A phenylalanine lies among lysines and a glutamate on a largely helical face of the target, a glutamyl-tRNA amidotransferase from the Bacteroidota/Chlorobiota group. The binder is a nanobody, numbered sequentially along its chain. Every structure here, and every gain, loss or tie, is a computed estimate rather than a measurement.

Target: MLIETIRKDMQKAKMAKETVKANLLSTLYAEIFTQSKSGKEMTEDDEFKIIRKFIKNADDTIALGVSEEAVTKLNEEKKILEAYLPAQLSKEKIEEIITSLVAEGKTMKEIMPYFKENHNGLYDGRMVSEIVKAKTA

Starting nanobody: EVQLVESGGGLVQAGESLRLSCAASGSIDRFWIAGWYRQPPGKQREGVAAIYFGGETYYAESVKGRFAISKANAKNTVYLQMNSLRPEDTAVYYCKVSDADFDYWGQGTQVTVSS

Predicted structure:
Amino acid sequence: MLIETIRKDMQKAKMAKETVKANLLSTLYAEIFTQSKSGKEMTEDDEFKIIRKFIKNADDTIALGVSEEAVTKLNEEKKILEAYLPAQLSKEKIEEIITSLVAEGKTMKEIMPYFKENHNGLYDGRMVSEIVKAKTA
Amino acid sequence: EVQLVESGGGLVQAGESLRLSCAASGSIDRFWIAGWYRQPPGKQREGVAAIYFGGETYYAESVKGRFAISKANAKNTVYLQMNSLRPEDTAVYYCKVSDADFDYWGQGTQVTVSS
């Protein structure tokens, strides 16, 4: 479970006096822990969802037009958070996969489940749909 | 389900102060960011201020030093203290809170600053 890795990294950051990282991971750990106590089973995908929400909120805060110092801190936090997420497929890689599937005679109906089954959480579903439409039109 | 009700808006003269309140209908202990946004007449909605779970605050440069965001968890309320108001601060002000799954918005309160 990702929560245990986050706890260990938080302790390392505290010992190394990496204040931004330690504070961020403490907040993230507390949020994941709180949701795990809600009575529903916590999956690794649920943990990724929380991390992505933290990233979205950092982006929204930067969009307020905050100071350059705050932008630097928030971008550092985003970088730390992104390191816990699985590697995202690039647009180029998504195009490569879709081209191969279309060459096999697959349609949107078959390609979208393929991505869900084989690359779940690693792609933008709208981007995949748009590329499929472009390659099968 | 969370409902947000803004209050404290009104008509004031330039240089005066107002305090906006945003009361949540349920517990806000689970929220980890709250903020204020505004929509000036004929313009797009823009961010004003945000407060994180740990108390960290962020401000748009146009309001920094004049506005202060705060929260009172025991009252399920988020505040925006607006000092040294200017005509360009005239807008509908909206409260936003976020949990892990959703953003929640209030319906807005009008602030009008006359010269």

That phenylalanine is the target's Phe54. Below, changed residues belong to the binder and the partners they touch belong to the target.

The first candidate is Tyr52Thr + Glu56Trp + Ala100His. In CDR2, Tyr52 hydrogen-bonds to Thr61 and the Asn57 backbone, and Glu56 forms a salt bridge with Lys73; Ala100 in CDR3 only grazes the target. Predicted affinity is far lower. The complex cannot be modelled reliably, so the blame cannot be apportioned.

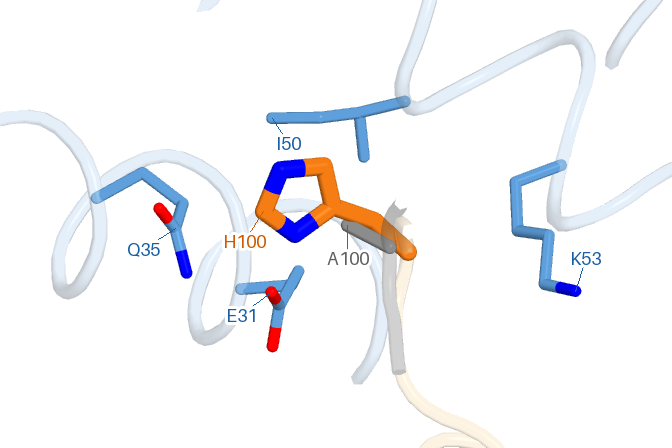
Ala100His near target Glu31, Gln35, Ile50 and Lys53, with the old side chain gray, the new one orange and target residues blue. Only one of the repeated predictions is pictured each time, with dashes for its possible hydrogen bonds; the discussion ignores those that don't recur across predictions.

Ile33Met changes a CDR1 residue that rests against Asn57. It is predicted to be beneficial and becomes the running best. Methionine keeps that contact, while binder Tyr58 loses a hydrogen bond to Lys73, so the contacts do not explain the gain.

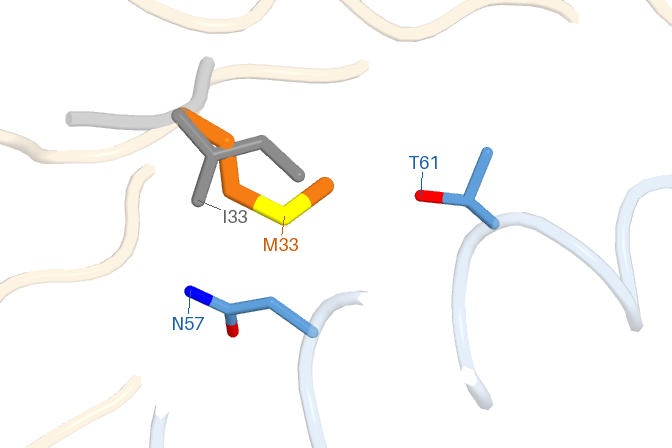
Ile33Met beside target Asn57 and Thr61.

Next comes Trp32Tyr + Tyr52Leu + Ala100Leu. Trp32 hydrogen-bonds to Glu31 and lies against Ile50, Lys53 and Phe54; Tyr52 has its two polar partners, and Ala100 touches little. The predicted effect is strongly positive, and all three changes carry forward. Tyr32 keeps tryptophan's partners and adds a backbone hydrogen bond to Asn57, Leu52 gives up the tyrosine's bonds, and Leu100 nestles against Lys49, Ile50 and Lys53. Lysine stems are hydrocarbon, so covering them with leucine plausibly helps, though no change is isolated.

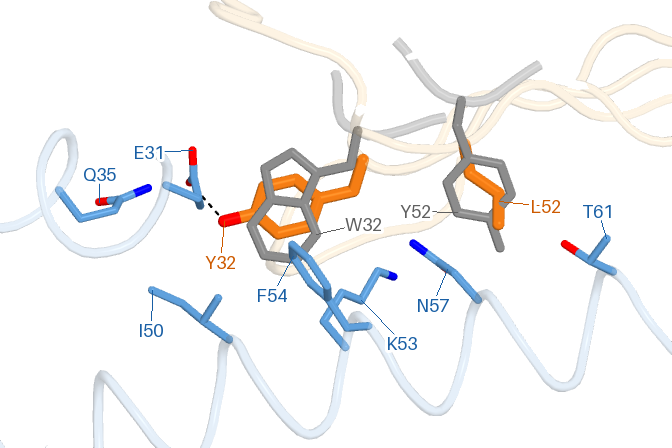
Trp32Tyr and Tyr52Leu with target Glu31, Ile50, Lys53, Phe54, Asn57 and Thr61.

Leu100Phe + Asp101Glu alters that leucine and its neighbor, which forms a salt bridge with Lys49. Predicted affinity is much lower. Phe100 touches Gln35 and Ile50 but leaves both lysines, and Glu101 finds no lasting partner. The rigid ring may fit poorly here and displace the loop.

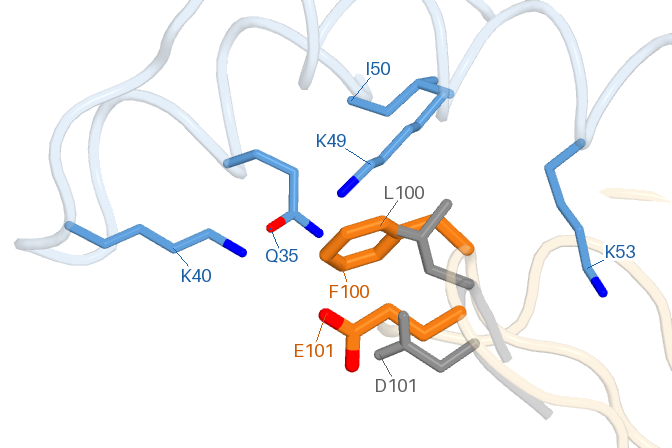
Leu100Phe and Asp101Glu near target Gln35, Lys49, Ile50 and Lys53.

Arg30Asn replaces a CDR1 arginine that pairs with Glu31. The change is predicted to be neutral, and the running best stays. Asparagine merely brushes Gln35, suggesting the salt bridge is worth little, as is common where water competes for the charges.

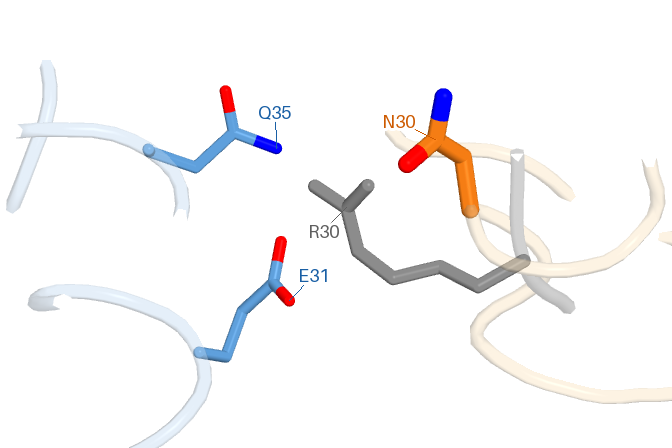
Arg30Asn near target Glu31 and Gln35.

Ala50Asp + Phe53Leu falls in CDR2, where Ala50 scarcely reaches Thr61 and Leu64, and Phe53 leans on Thr27, Glu31 and Phe54. Predicted affinity is higher, making this the running best. Asp50 contacts both its neighbors and hydrogen-bonds to Thr61, while Leu53 keeps the ring's partners. Binder Tyr58 regains its bond to Lys73, though binder Tyr32 and Met33 loosen from Asn57. Either the added bonds or a better fit of leucine could be responsible.

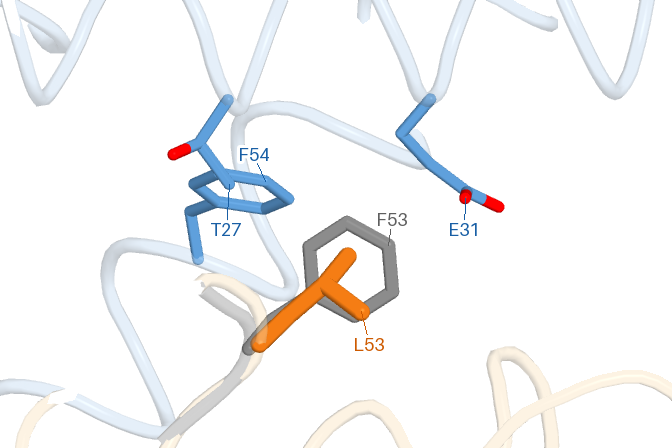
Phe53Leu against target Thr27, Glu31 and Phe54.

In Tyr58Asn + Leu100Phe, the CDR2 tyrosine being replaced covers Thr61, Ala70 and Leu74 and bonds to Lys73, and the leucine lies along Lys49, Ile50 and Lys53. The predicted effect is strongly negative. No dependable binding arrangement emerges, perhaps because two separate hydrophobic contacts are disturbed at once.

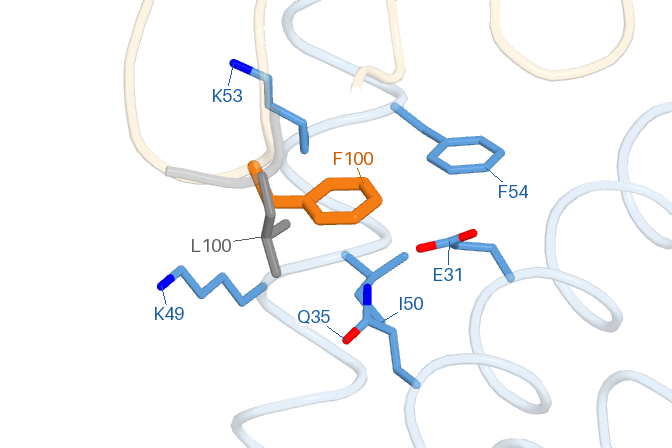
Leu100Phe laid onto the earlier design's pose, near target Lys49, Ile50, Lys53 and Phe54.

Tyr32Leu + Met33Leu + Tyr58Asn replaces both the tyrosine beside Phe54 and the one over Leu74, along with a methionine now just skimming Asn57. The set is predicted to be deleterious. Leu33 meets Asn57, but Leu32 loses Glu31 and Ile50, and Asn58 retains only Thr61. The smaller side chains probably leave uncovered what the rings had buried.

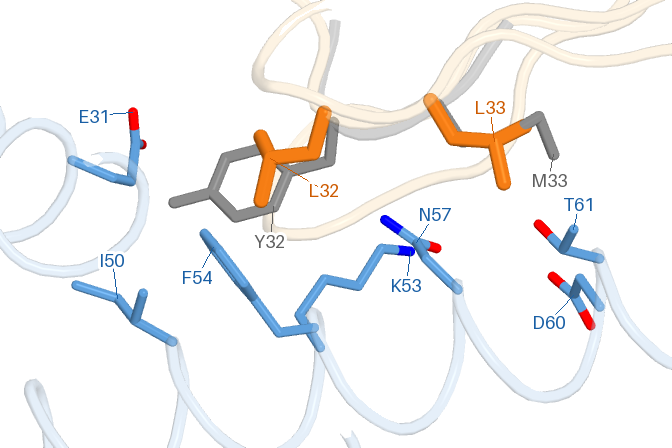
Tyr32Leu and Met33Leu near target Glu31, Ile50, Lys53, Phe54 and Asn57.

Glu56Leu + Tyr58Phe + Leu100Phe removes the carboxylate and hydroxyl that engage Lys73 and again swaps the leucine beside Ile50. Predicted affinity is far lower, and the modelled placement is too uncertain to read. Leaving Lys73 without partners may hurt, but Phe100, shared with two earlier steep losses, is also suspect.

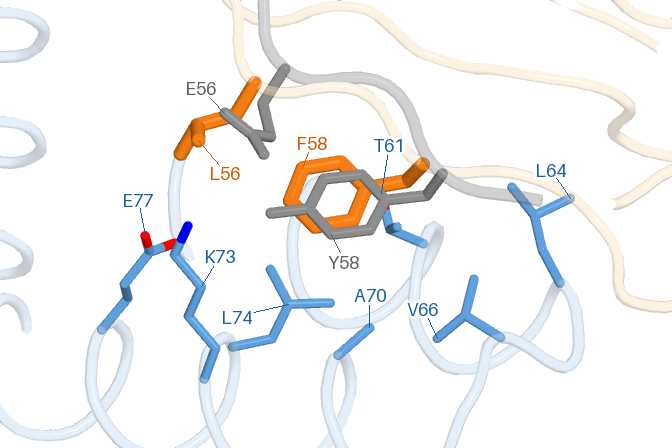
Tyr58Phe and Glu56Leu near target Thr61, Ala70, Lys73, Leu74 and Glu77.

Tyr32Phe + Asp50Ala + Leu100Glu takes away the groups that hydrogen-bond to Glu31 and Thr61, and the leucine on the lysine stems. The predicted effect is negligible. Phe32 keeps the ring's contacts, while Ala50 and Glu100 hardly touch the target. Binder Met33 settles against Asn57 and Asp60, and binder Ser98 bonds to Asn57, which may compensate. The ring at position 32 seems to matter more than its hydroxyl, and Leu100 appears replaceable in this combination.

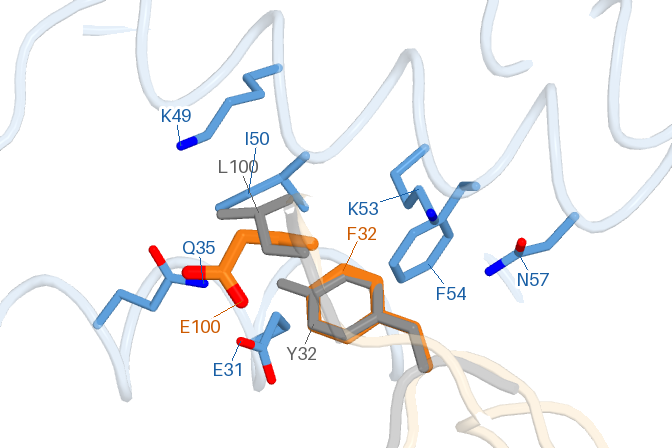
Tyr32Phe and Leu100Glu near target Glu31, Lys49, Ile50, Lys53 and Phe54.

Asp101Glu, now alone, lengthens the acid paired with Lys49. Predicted affinity is essentially unchanged. Glutamate keeps the salt bridge, which points to Phe100 as the likelier culprit when the two came together.

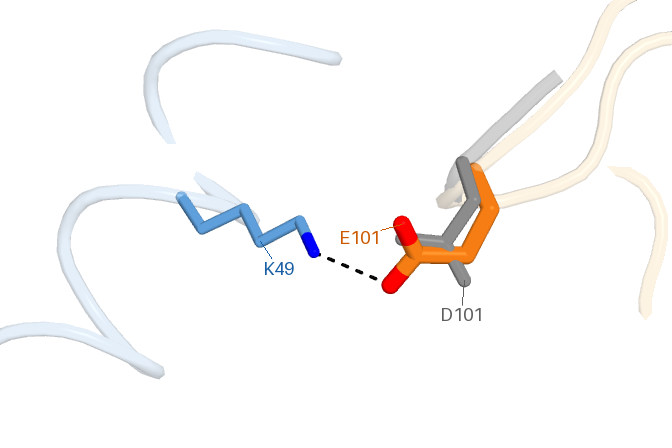
Asp101Glu beside target Lys49.

Gly54Ser + Ser98Ala involves two marginal residues, Gly54 in CDR2 near Thr27 and Ser98 in CDR3 near Lys53 and Asn57. The pair is predicted to be neutral. Both replacements stay at the fringe, where small side chains presumably matter little.

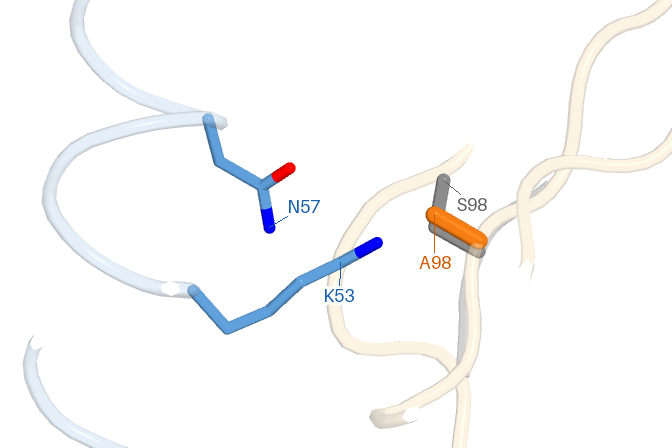
Ser98Ala near target Lys53 and Asn57.

Asp50Ala + Leu53Ile changes the aspartate bonded to Thr61 and the leucine against Thr27, Glu31 and Phe54. Predicted affinity holds about level. The Thr61 bond and Thr27 contact disappear, while binder Arg30 gains Thr34 and binder Met33 gains Asn57 and Asp60. Asp50 again looks dispensable, perhaps because contacts shift elsewhere.

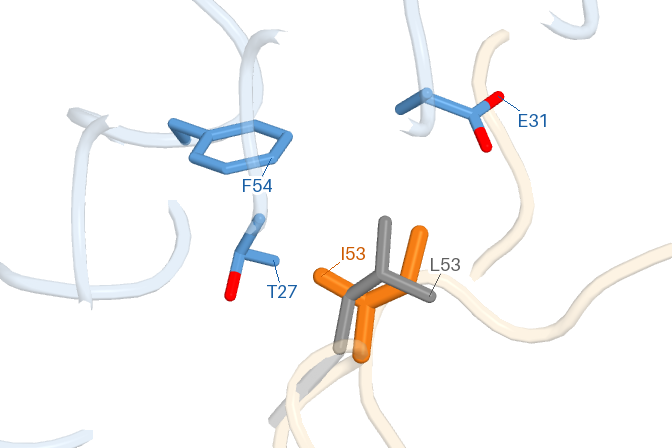
Leu53Ile against target Thr27, Glu31 and Phe54.

Leu53Phe restores the original ring in place of that same leucine. The predicted effect is negative. Phenylalanine touches Thr27 and Phe54 but not Glu31, and binder Tyr58 loses its Lys73 bond. This single change supports crediting Leu53 in the earlier gain; a smaller aliphatic side chain probably seats CDR2 better.

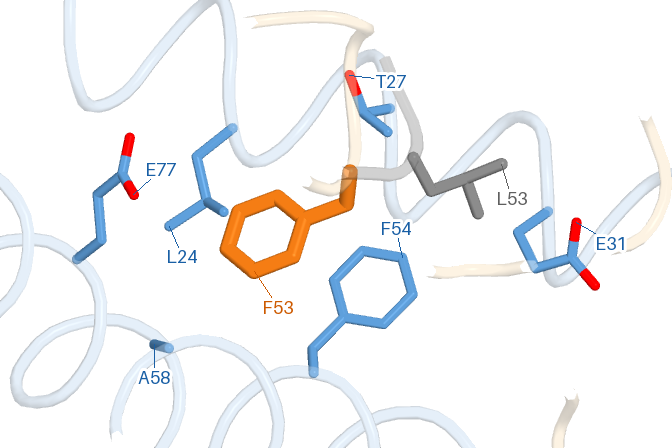
Leu53Phe among target Leu24, Thr27, Glu31, Phe54 and Ala58.

Glu56Asp + Asp99Ile shortens the acid paired with Lys73 and replaces a CDR3 residue whose backbone bonds to Lys53. Together they are predicted to be neutral. Both interactions survive, although Asp56 sits near the like-charged Glu77. A backbone bond can persist with a different side chain, which likely explains the tolerance at position 99.

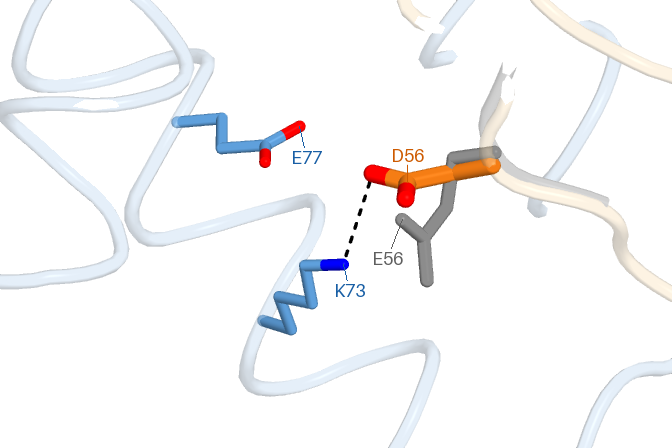
Glu56Asp near target Lys73 and Glu77.

The best design overall carries Trp32Tyr + Ile33Met + Ala50Asp + Tyr52Leu + Phe53Leu + Ala100Leu. Its interface is modelled with confidence, and its predicted affinity is far higher than the starting nanobody's.

Final nanobody: EVQLVESGGGLVQAGESLRLSCAASGSIDRFYMAGWYRQPPGKQREGVADILLGGETYYAESVKGRFAISKANAKNTVYLQMNSLRPEDTAVYYCKVSDLDFDYWGQGTQVTVSS

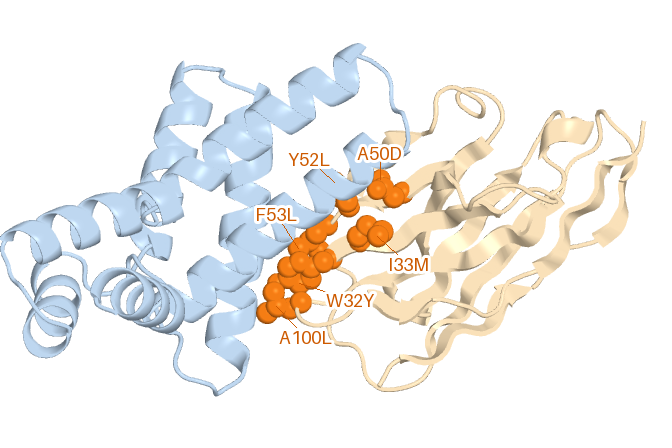
The final complex, target pale blue and binder pale orange, with side chains that differ from the start as orange spheres.

For this target, the predictions favor an aromatic ring at binder position 32 against target Ile50, Lys53 and Phe54, and a tyrosine at 58 over target Thr61, Ala70 and Leu74, although neither position is tested alone. They favor leucine or isoleucine at binder 53 and methionine over isoleucine at 33. Leucine suits binder 100, though glutamate is tolerated in one combination. Acids at binder 56, 101 and 103 meet the target's lysines, and at the first two either length serves. Binder Arg30 and Asp50 seem optional. The predictions argue against phenylalanine at binder 53 or 100, and against trading both interface tyrosines for smaller residues.